User: Which surface of the target does the binder cover?

Advisor: The antibody Fv covers a helical patch and the adjoining C-terminal tail of bacterial large ribosomal subunit protein uL29. All structures here are models, so every effect on binding is a prediction, not a measurement.

User: Here are the sequences.

Target: MDMTEIRQFNIEELLSKLKETRKEHMDLRFKKASMQLSDTTQIKKIKKDIARLETRLTELRFLKGDNDDASK

Starting Fv: VH: EVQLVESGGGLVQPGGSLRLSCATSGYTFGDYAIHWVRQAPGKGLEWVASINTNSGSTNYNQRFKGRFTISLDKSKRTAYLQMNSLRAEDTAVYYCASSVFRLLDYWGQGTLVTVSS VL: DIQMTQSPSSLSASVGDRVTITCRASQSVKRPLVDYLHWYQQKPGKAPKVLISYADMLASGVPSRFSGSGSGTDFTLTISSLQPEDFATYYCQHTKSTPWTFGQGTKVEIK

Predicted starting complex, target first:
Amino acid sequence: MDMTEIRQFNIEELLSKLKETRKEHMDLRFKKASMQLSDTTQIKKIKKDIARLETRLTELRFLKGDNDDASK
Amino acid sequence: EVQLVESGGGLVQPGGSLRLSCATSGYTFGDYAIHWVRQAPGKGLEWVASINTNSGSTNYNQRFKGRFTISLDKSKRTAYLQMNSLRAEDTAVYYCASSVFRLLDYWGQGTLVTVSS
Amino acid sequence: DIQMTQSPSSLSASVGDRVTITCRASQSVKRPLVDYLHWYQQKPGKAPKVLISYADMLASGVPSRFSGSGSGTDFTLTISSLQPEDFATYYCQHTKSTPWTFGQGTKVEIK
């Protein structure tokens, strides 16, 4: 997943995608611990995706904050 | 660097009025909504009101039945809480807090309001 | 309005213990993809600070022994190994709709 794709997400989509990607990371670690993972480079790739998603979330919350109406 | 500083608390008699101020610095004023949250001594947190610092749109906890009014002065980067018809039960520490995407990120130190005869 | 109920109201535990605090909303706080449920820590004489946001997102600078879980109406804050500095009161809060309401708080005392 590249930064061009990630920049298209709004904050809610980022939070949802981050939750999904963290779950996938945990599933891959379980497979590795159970010796069922043949391609261990997948763990490194998913960790990079998490880092990119976290970076973008911080950018949106800090630099481009959404001054919400609490009722909406 | 982000700072919210409350002021204007003090001792007031029942039925009186008081205006609290929340001075903000260290960020672009229009990027964050401002909220008031209060805490009676030994008690929990209670959300009071919010204001969108761009549109001026306000939201209130109906528990206060129009006695409290939130407002802002963009030129001073300051929000206010006007409290009227004060009661002993309004005795609390009043916090202001900033919000983006429905999270109270930064909080001031609080200002104490005591309503007593 | 959405009421937030925390359990327990207080607890006492030893350093190193696993501590679990629950928070239940009277209605779902999900909107539509994200749980608008946050956890705050408050020490005596201080303002609250964000601990966990959006159910499970650890705030910057918060130790990894803190974690959040749950979705919809039922949420849990976990401290995996209680430390002396974790003596505090913990609040959950929803921000789905007005009024934004807090749980009543959970006071954690360390033996």

How do they meet?

Advisor: Numbering runs sequentially along each chain; H: and L: mark the heavy and light chains, and target residues have no prefix. The light chain lies against Glu12, Leu15 and their neighbors and reaches the tail's tip. The heavy chain touches Ile11 and Arg61 and hydrogen-bonds to the tail around Asn67.

User: What happens with threonine in place of H:Ala33, methionine in place of H:Ser50 and glutamate in place of L:Met57?

Advisor: This step is predicted to be damaging, so the parent sequence, the best so far, stays. No reliable pose emerges. L:Met57 rests on Leu15, Leu18 and Leu57, a hydrophobic patch that probably suits glutamate poorly, though any of the substitutions could be responsible.

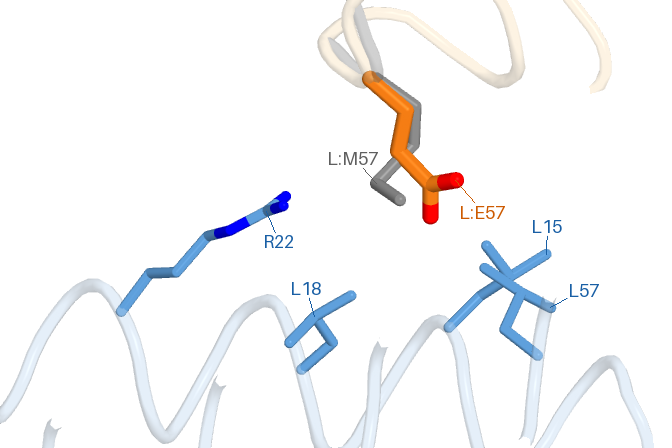
Glutamate in place of L:Met57, overlaid on the parent's pose near Leu15, Leu18 and Leu57, with the old side chain gray, the new orange and target residues blue. Throughout, dashed lines are the polar contacts of just the one model drawn; a bond that most other predictions lack is treated as absent in the text.

User: And threonine in place of H:Ala33, methionine in place of H:Val100 and histidine in place of L:Pro32?

Advisor: These too are predicted to be damaging, and the binder cannot be placed reliably. In the parent, H:Ala33's backbone bonds to Asn67 and H:Val100 sits against Asp66, so larger side chains may crowd the tail.

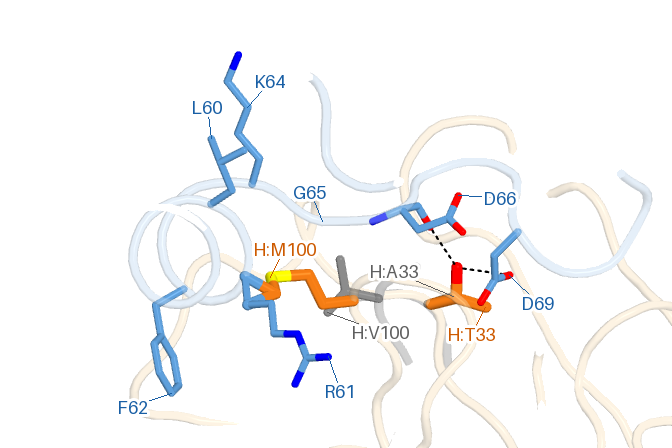
Methionine at H:100 and threonine at H:33 near Arg61, Gly65 and Asp66.

User: What about isoleucine in place of H:Asp31, arginine in place of H:Tyr32 and glutamate in place of H:Asp105?

Advisor: The combination is predicted to be strongly advantageous and becomes the parent sequence. The old CDR-H1 residues only graze the target. Now H:Ile31 lies against Lys64 and Gly65 and pairs backbones with Asp66, while H:Arg32 hydrogen-bonds to Arg61's backbone. H:Glu105 keeps the salt bridge to Arg61, and H:Phe101 gains packing on Gly65 and Asp66. Together they seem to secure the junction of helix and tail.

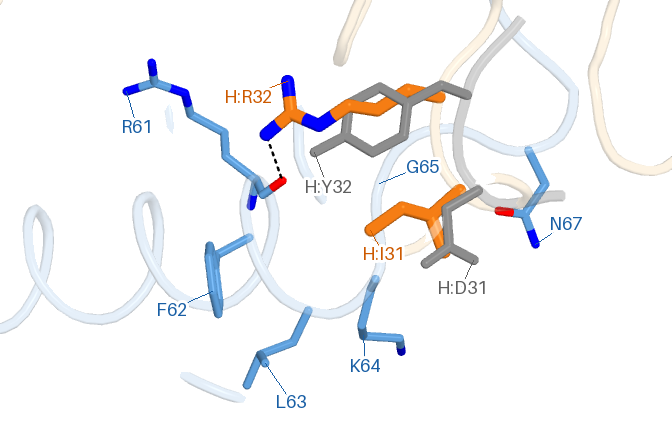
Isoleucine at H:31 and arginine at H:32 beside Arg61, Lys64 and Gly65.

User: How does glutamine in place of H:Ala33 fare?

Advisor: It is predicted to be severely damaging, leaving no dependable pose. The alanine has no stable target contact in this parent, so lost contacts do not explain it.

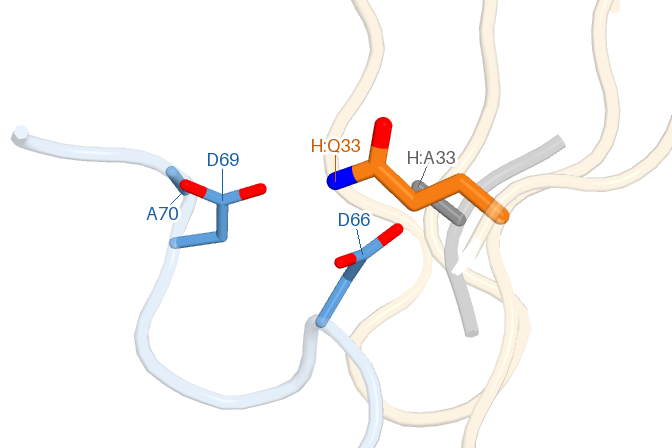
Glutamine at H:33 near Asp66, Asp69 and Ala70.

User: And tryptophan in place of L:Arg31?

Advisor: Also predicted to be very damaging, with the pose uncertain. The arginine only brushes Glu12, but its positive charge may suit that acidic neighbor better than a bulky ring does.

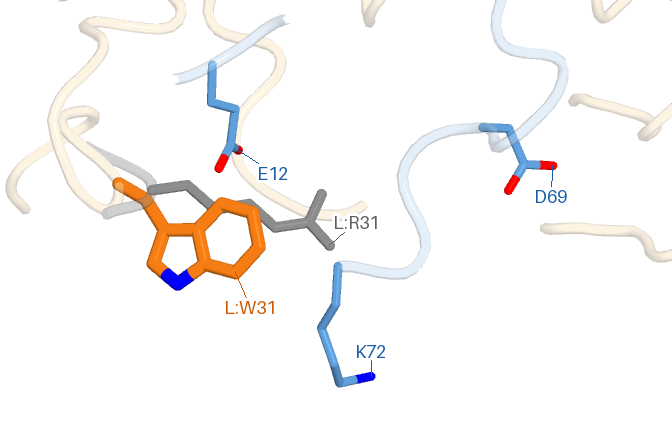
Tryptophan at L:31 near Glu12, Asp69 and Lys72.

User: What does lysine in place of L:Pro32 do?

Advisor: It is predicted to be damaging. Lysine settles against Glu12, which proline hardly reaches, and L:Asp35 gains a salt bridge to Lys19, while L:Tyr36 loses its packing on Glu12. That exchange gives no clear explanation.

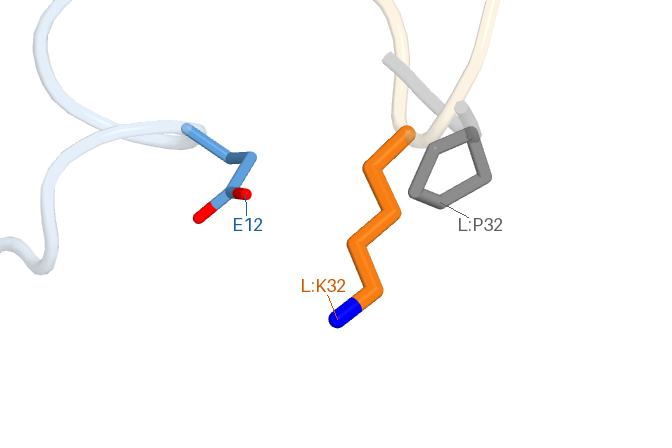
Lysine at L:32 beside Glu12.

User: Take isoleucine in place of H:Asn52, asparagine in place of H:Ser57 and glycine in place of L:Leu33.

Advisor: That step is predicted to be highly damaging, and no convincing complex forms. Isoleucine's side chain cannot reproduce H:Asn52's hydrogen bond to the Asn67 backbone, and glycine lacks leucine's reach to Glu12, Glu13 and Ser16. Either loss could matter.

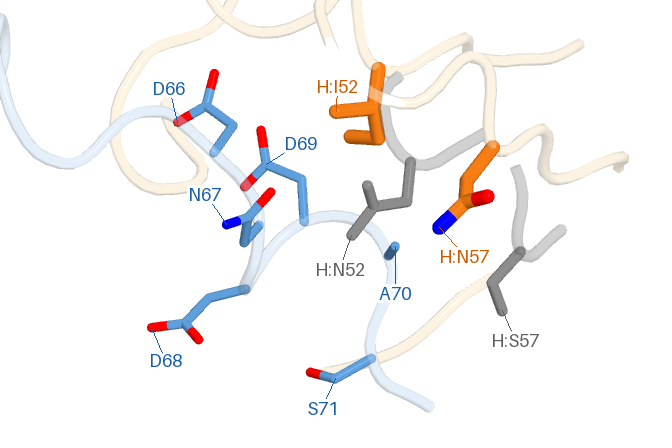
Isoleucine at H:52 and asparagine at H:57 near Asn67, Asp68 and Asp69.

User: And threonine in place of H:Glu105?

Advisor: This substitution alone is predicted to be severely damaging; the pose becomes unreliable. Short, neutral threonine cannot form the salt bridge to Arg61 that both aspartate and glutamate make, suggesting that the charge is important.

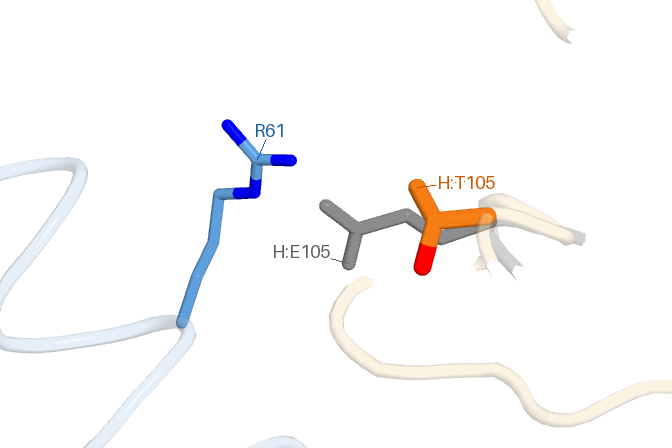
Threonine at H:105, overlaid on the parent's pose beside Arg61.

User: What of proline in place of H:Thr28, lysine in place of L:Pro32 and lysine in place of L:Leu33?

Advisor: Together they are predicted to be advantageous, and all carry forward. L:Lys32 leans on Glu12, and L:Arg31 gains a salt bridge to it, although L:Lys33 gives up leucine's contacts and merely skims Ser16. Neither residue at H:28 engages the target steadily. A more positive CDR-L1 plausibly suits this acidic spot, but L:Lys32 alone fares worse, so it apparently needs one or both companions.

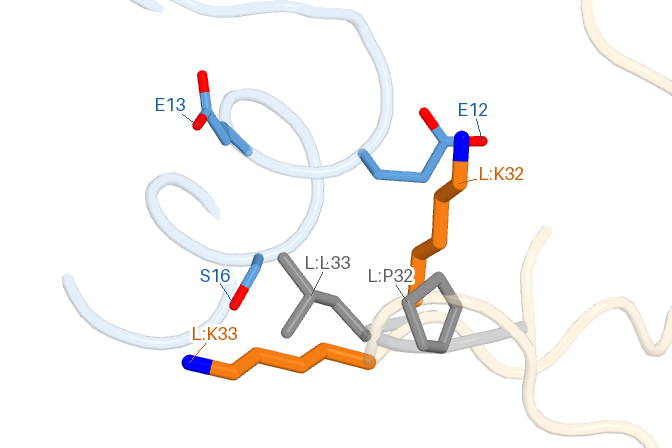
Lysines at L:32 and L:33 near Glu12, Glu13 and Ser16.

User: What does glutamine in place of H:Ala33 do in this parent?

Advisor: Here it is predicted to be advantageous and joins the parent sequence. Glutamine only grazes Asn67, losing the backbone bond that alanine makes in this parent. H:Ile31 gains contact with Leu63, while H:Val100 and L:Thr98 lose packing on the tail. These contacts do not explain the reversal, but the effect evidently depends on the surrounding sequence.

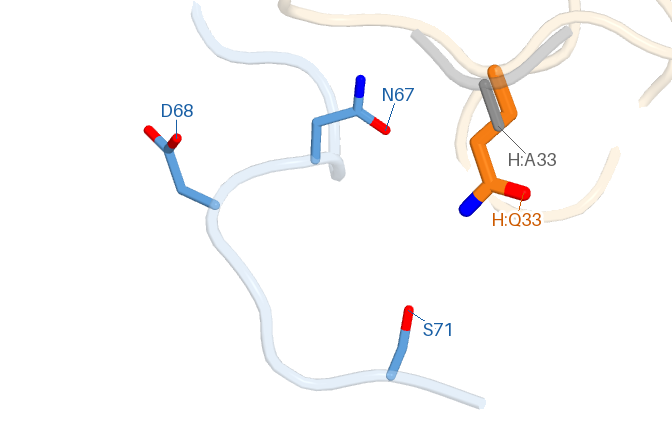
Glutamine at H:33 near Asn67, Asp68 and Ser71.

User: How about tyrosine in place of H:Phe101, tyrosine in place of L:Lys32 and leucine in place of L:Val34?

Advisor: The set is predicted to be strongly damaging. H:Tyr101 hydrogen-bonds to Glu12 but leaves Leu60, Arg61 and Gly65, which phenylalanine covers. L:Tyr32 still touches Glu12 and L:Leu34 reaches further, to Ser16 and Lys19, yet the L:Arg31 salt bridge and H:Tyr106's contact with Phe62 disappear. The new contacts seem a poor trade.

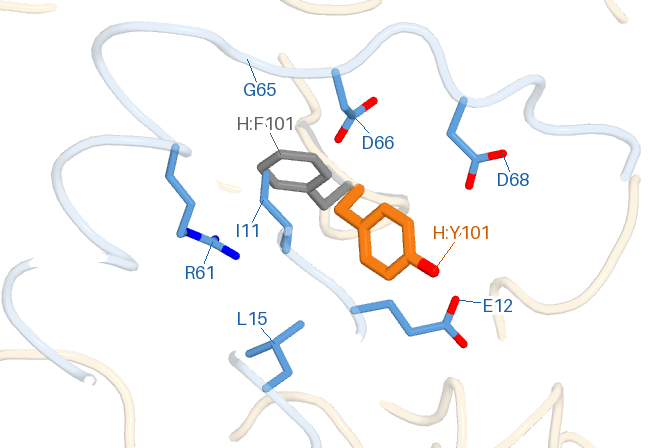
Tyrosine at H:101 among Ile11, Glu12, Leu15 and Asp66.

User: And arginine in place of H:Ile31, serine in place of H:Gln33 and methionine in place of H:Leu104?

Advisor: They are predicted to be damaging, despite added hydrogen bonds from H:Arg31 to the Leu63 and Lys64 backbones and from H:Ser33 to Asn67. Position H:104 has no steady contact either way. Isoleucine's packing on Leu63 and Gly65 is lost, as is H:Tyr106's on Phe62, which may outweigh the polar gains.

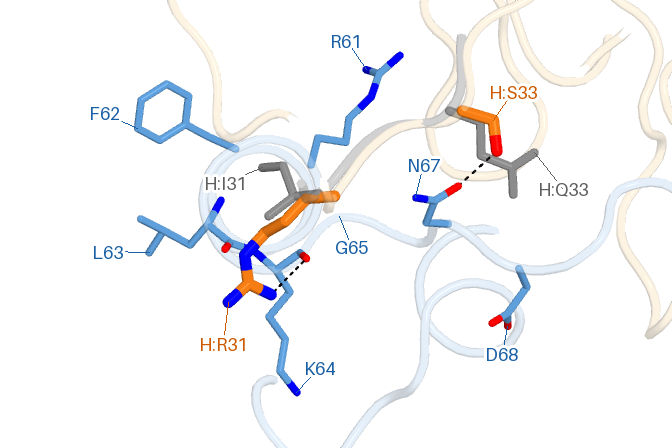
Arginine at H:31 and serine at H:33 near Leu63, Lys64 and Asn67.

User: Consider serine in place of H:Gln33, leucine in place of H:Phe101 and tryptophan in place of L:Tyr54.

Advisor: This is predicted to be very damaging. Serine bonds to Asn67 and tryptophan keeps tyrosine's contact with Leu15, but H:Leu101 retains only Ile11, losing the packing from Leu60 to Asp66. The smaller side chain is the likeliest cause, though it is not isolated.

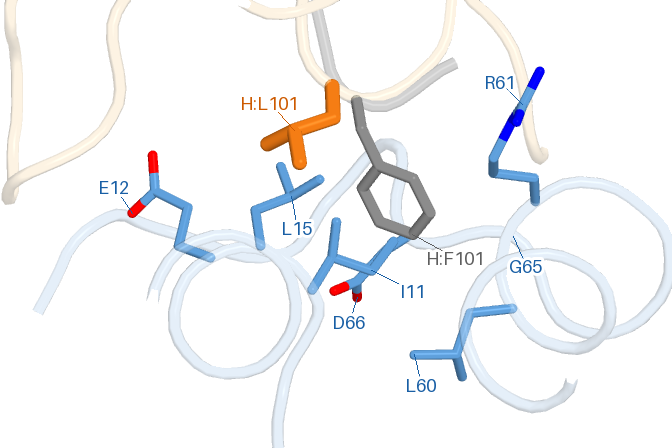
Leucine at H:101 near Ile11, Leu60, Arg61 and Asp66.

User: What follows from alanine in place of H:Thr53?

Advisor: It is predicted to be severely damaging. Without the hydroxyl, the hydrogen bond to Asn67 goes. The pose shifts, gaining bonds further along the tail while H:Ile31 leaves Leu63, Lys64 and Gly65. Threonine thus appears to keep the tail in register.

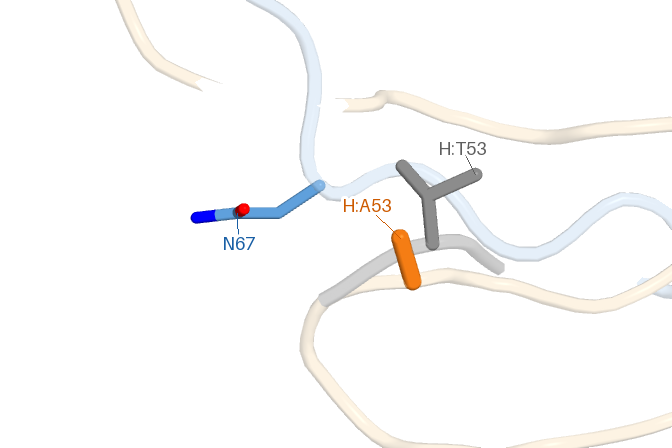
Alanine at H:53 beside Asn67.

User: And asparagine in place of H:Phe101, proline in place of H:Arg102 and tyrosine in place of L:Asp56?

Advisor: The step is predicted to be highly damaging, with no trustworthy pose. It removes both the ring that spans Ile11 and Leu60 and the acid that pairs with Lys19. Proline may also distort CDR-H3, so the blame cannot be divided.

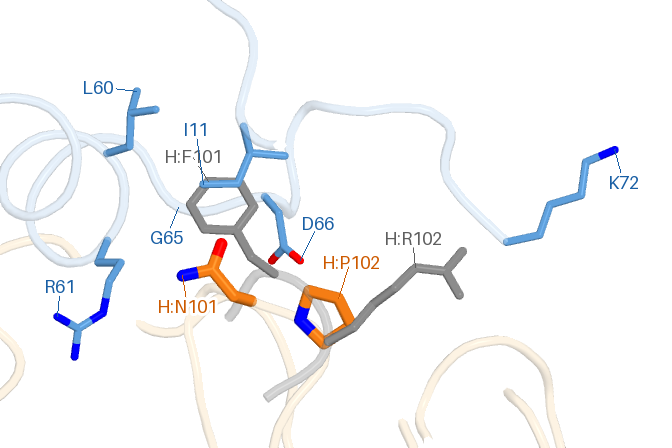
Asparagine at H:101 and proline at H:102, overlaid on the parent's pose near Ile11, Leu60 and Asp66.

User: What about serine in place of H:Gly30, arginine in place of H:Ile31 and serine in place of H:Thr53?

Advisor: These are predicted to be damaging. Both positions that become serine lose their bonds to Asn67, so a hydroxyl at H:53 is apparently not enough here. H:Arg31 bonds to Lys64's backbone but misses Leu63, and H:Tyr106 leaves Phe62. New bonds to Asp68 and Asp69 do not seem to compensate.

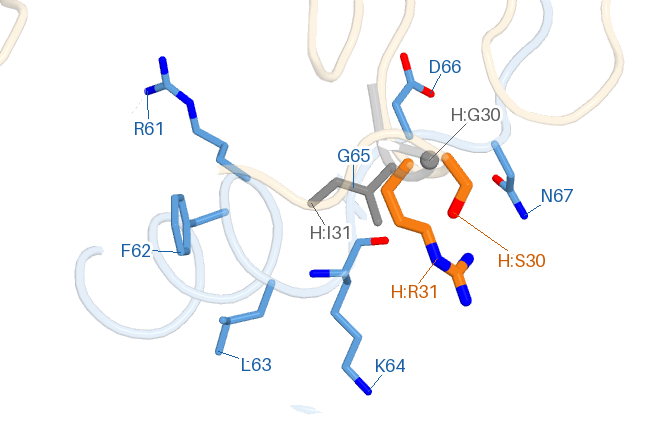
Arginine at H:31 and serine at H:30 near Lys64, Gly65 and Asn67.

User: And phenylalanine in place of H:Ser99, serine in place of H:Tyr106 and serine in place of L:Tyr36?

Advisor: That is predicted to be strongly damaging, and the placement is uncertain. In the parent, H:Tyr106 rests on Phe62 and L:Tyr36 hydrogen-bonds to Glu12. Serine is probably too short for either role, while phenylalanine adds bulk near Asp66.

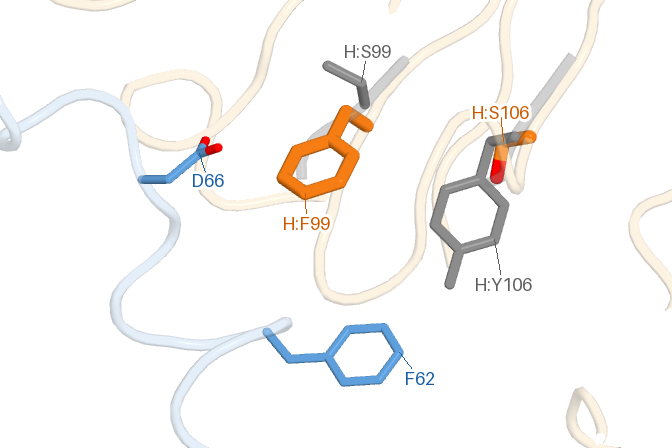
Phenylalanine at H:99 and serine at H:106, overlaid on the parent's pose near Phe62 and Asp66.

User: Which design comes out best overall?

Advisor: The one carrying H:Pro28, H:Ile31, H:Arg32, H:Gln33, H:Glu105, L:Lys32 and L:Lys33. It is predicted to be far better than the start, with moderate confidence in its interface.

Final Fv: VH: EVQLVESGGGLVQPGGSLRLSCATSGYPFGIRQIHWVRQAPGKGLEWVASINTNSGSTNYNQRFKGRFTISLDKSKRTAYLQMNSLRAEDTAVYYCASSVFRLLEYWGQGTLVTVSS VL: DIQMTQSPSSLSASVGDRVTITCRASQSVKRKKVDYLHWYQQKPGKAPKVLISYADMLASGVPSRFSGSGSGTDFTLTISSLQPEDFATYYCQHTKSTPWTFGQGTKVEIK

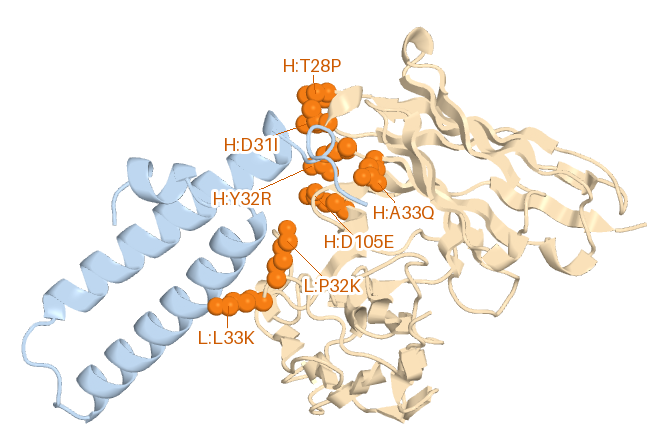
The final complex, with the target pale blue, the binder pale orange and side chains that differ from the start as orange spheres.

User: So what does this target want from a binder?

Advisor: The predictions favor a firm hold where the helix meets the tail. Single substitutions most clearly support an acid at H:105 for Arg61 and threonine at H:53 for Asn67. Evidence from combined substitutions favors phenylalanine at H:101 against Ile11 and Leu60, isoleucine at H:31 along Leu63 to Gly65, arginine at H:32 for Arg61's backbone, asparagine at H:52 for Asn67 and an aromatic at H:106 on Phe62.

On the light chain, they favor a positive CDR-L1 around Glu12, especially L:Arg31, with hydrophobic cover for Leu15 from L:Val34, L:Tyr54 and L:Met57, and an acid at L:56 facing Lys19. They argue against shrinking these anchors, putting tryptophan at L:31, or trading packing at the junction for extra hydrogen bonds further along the tail.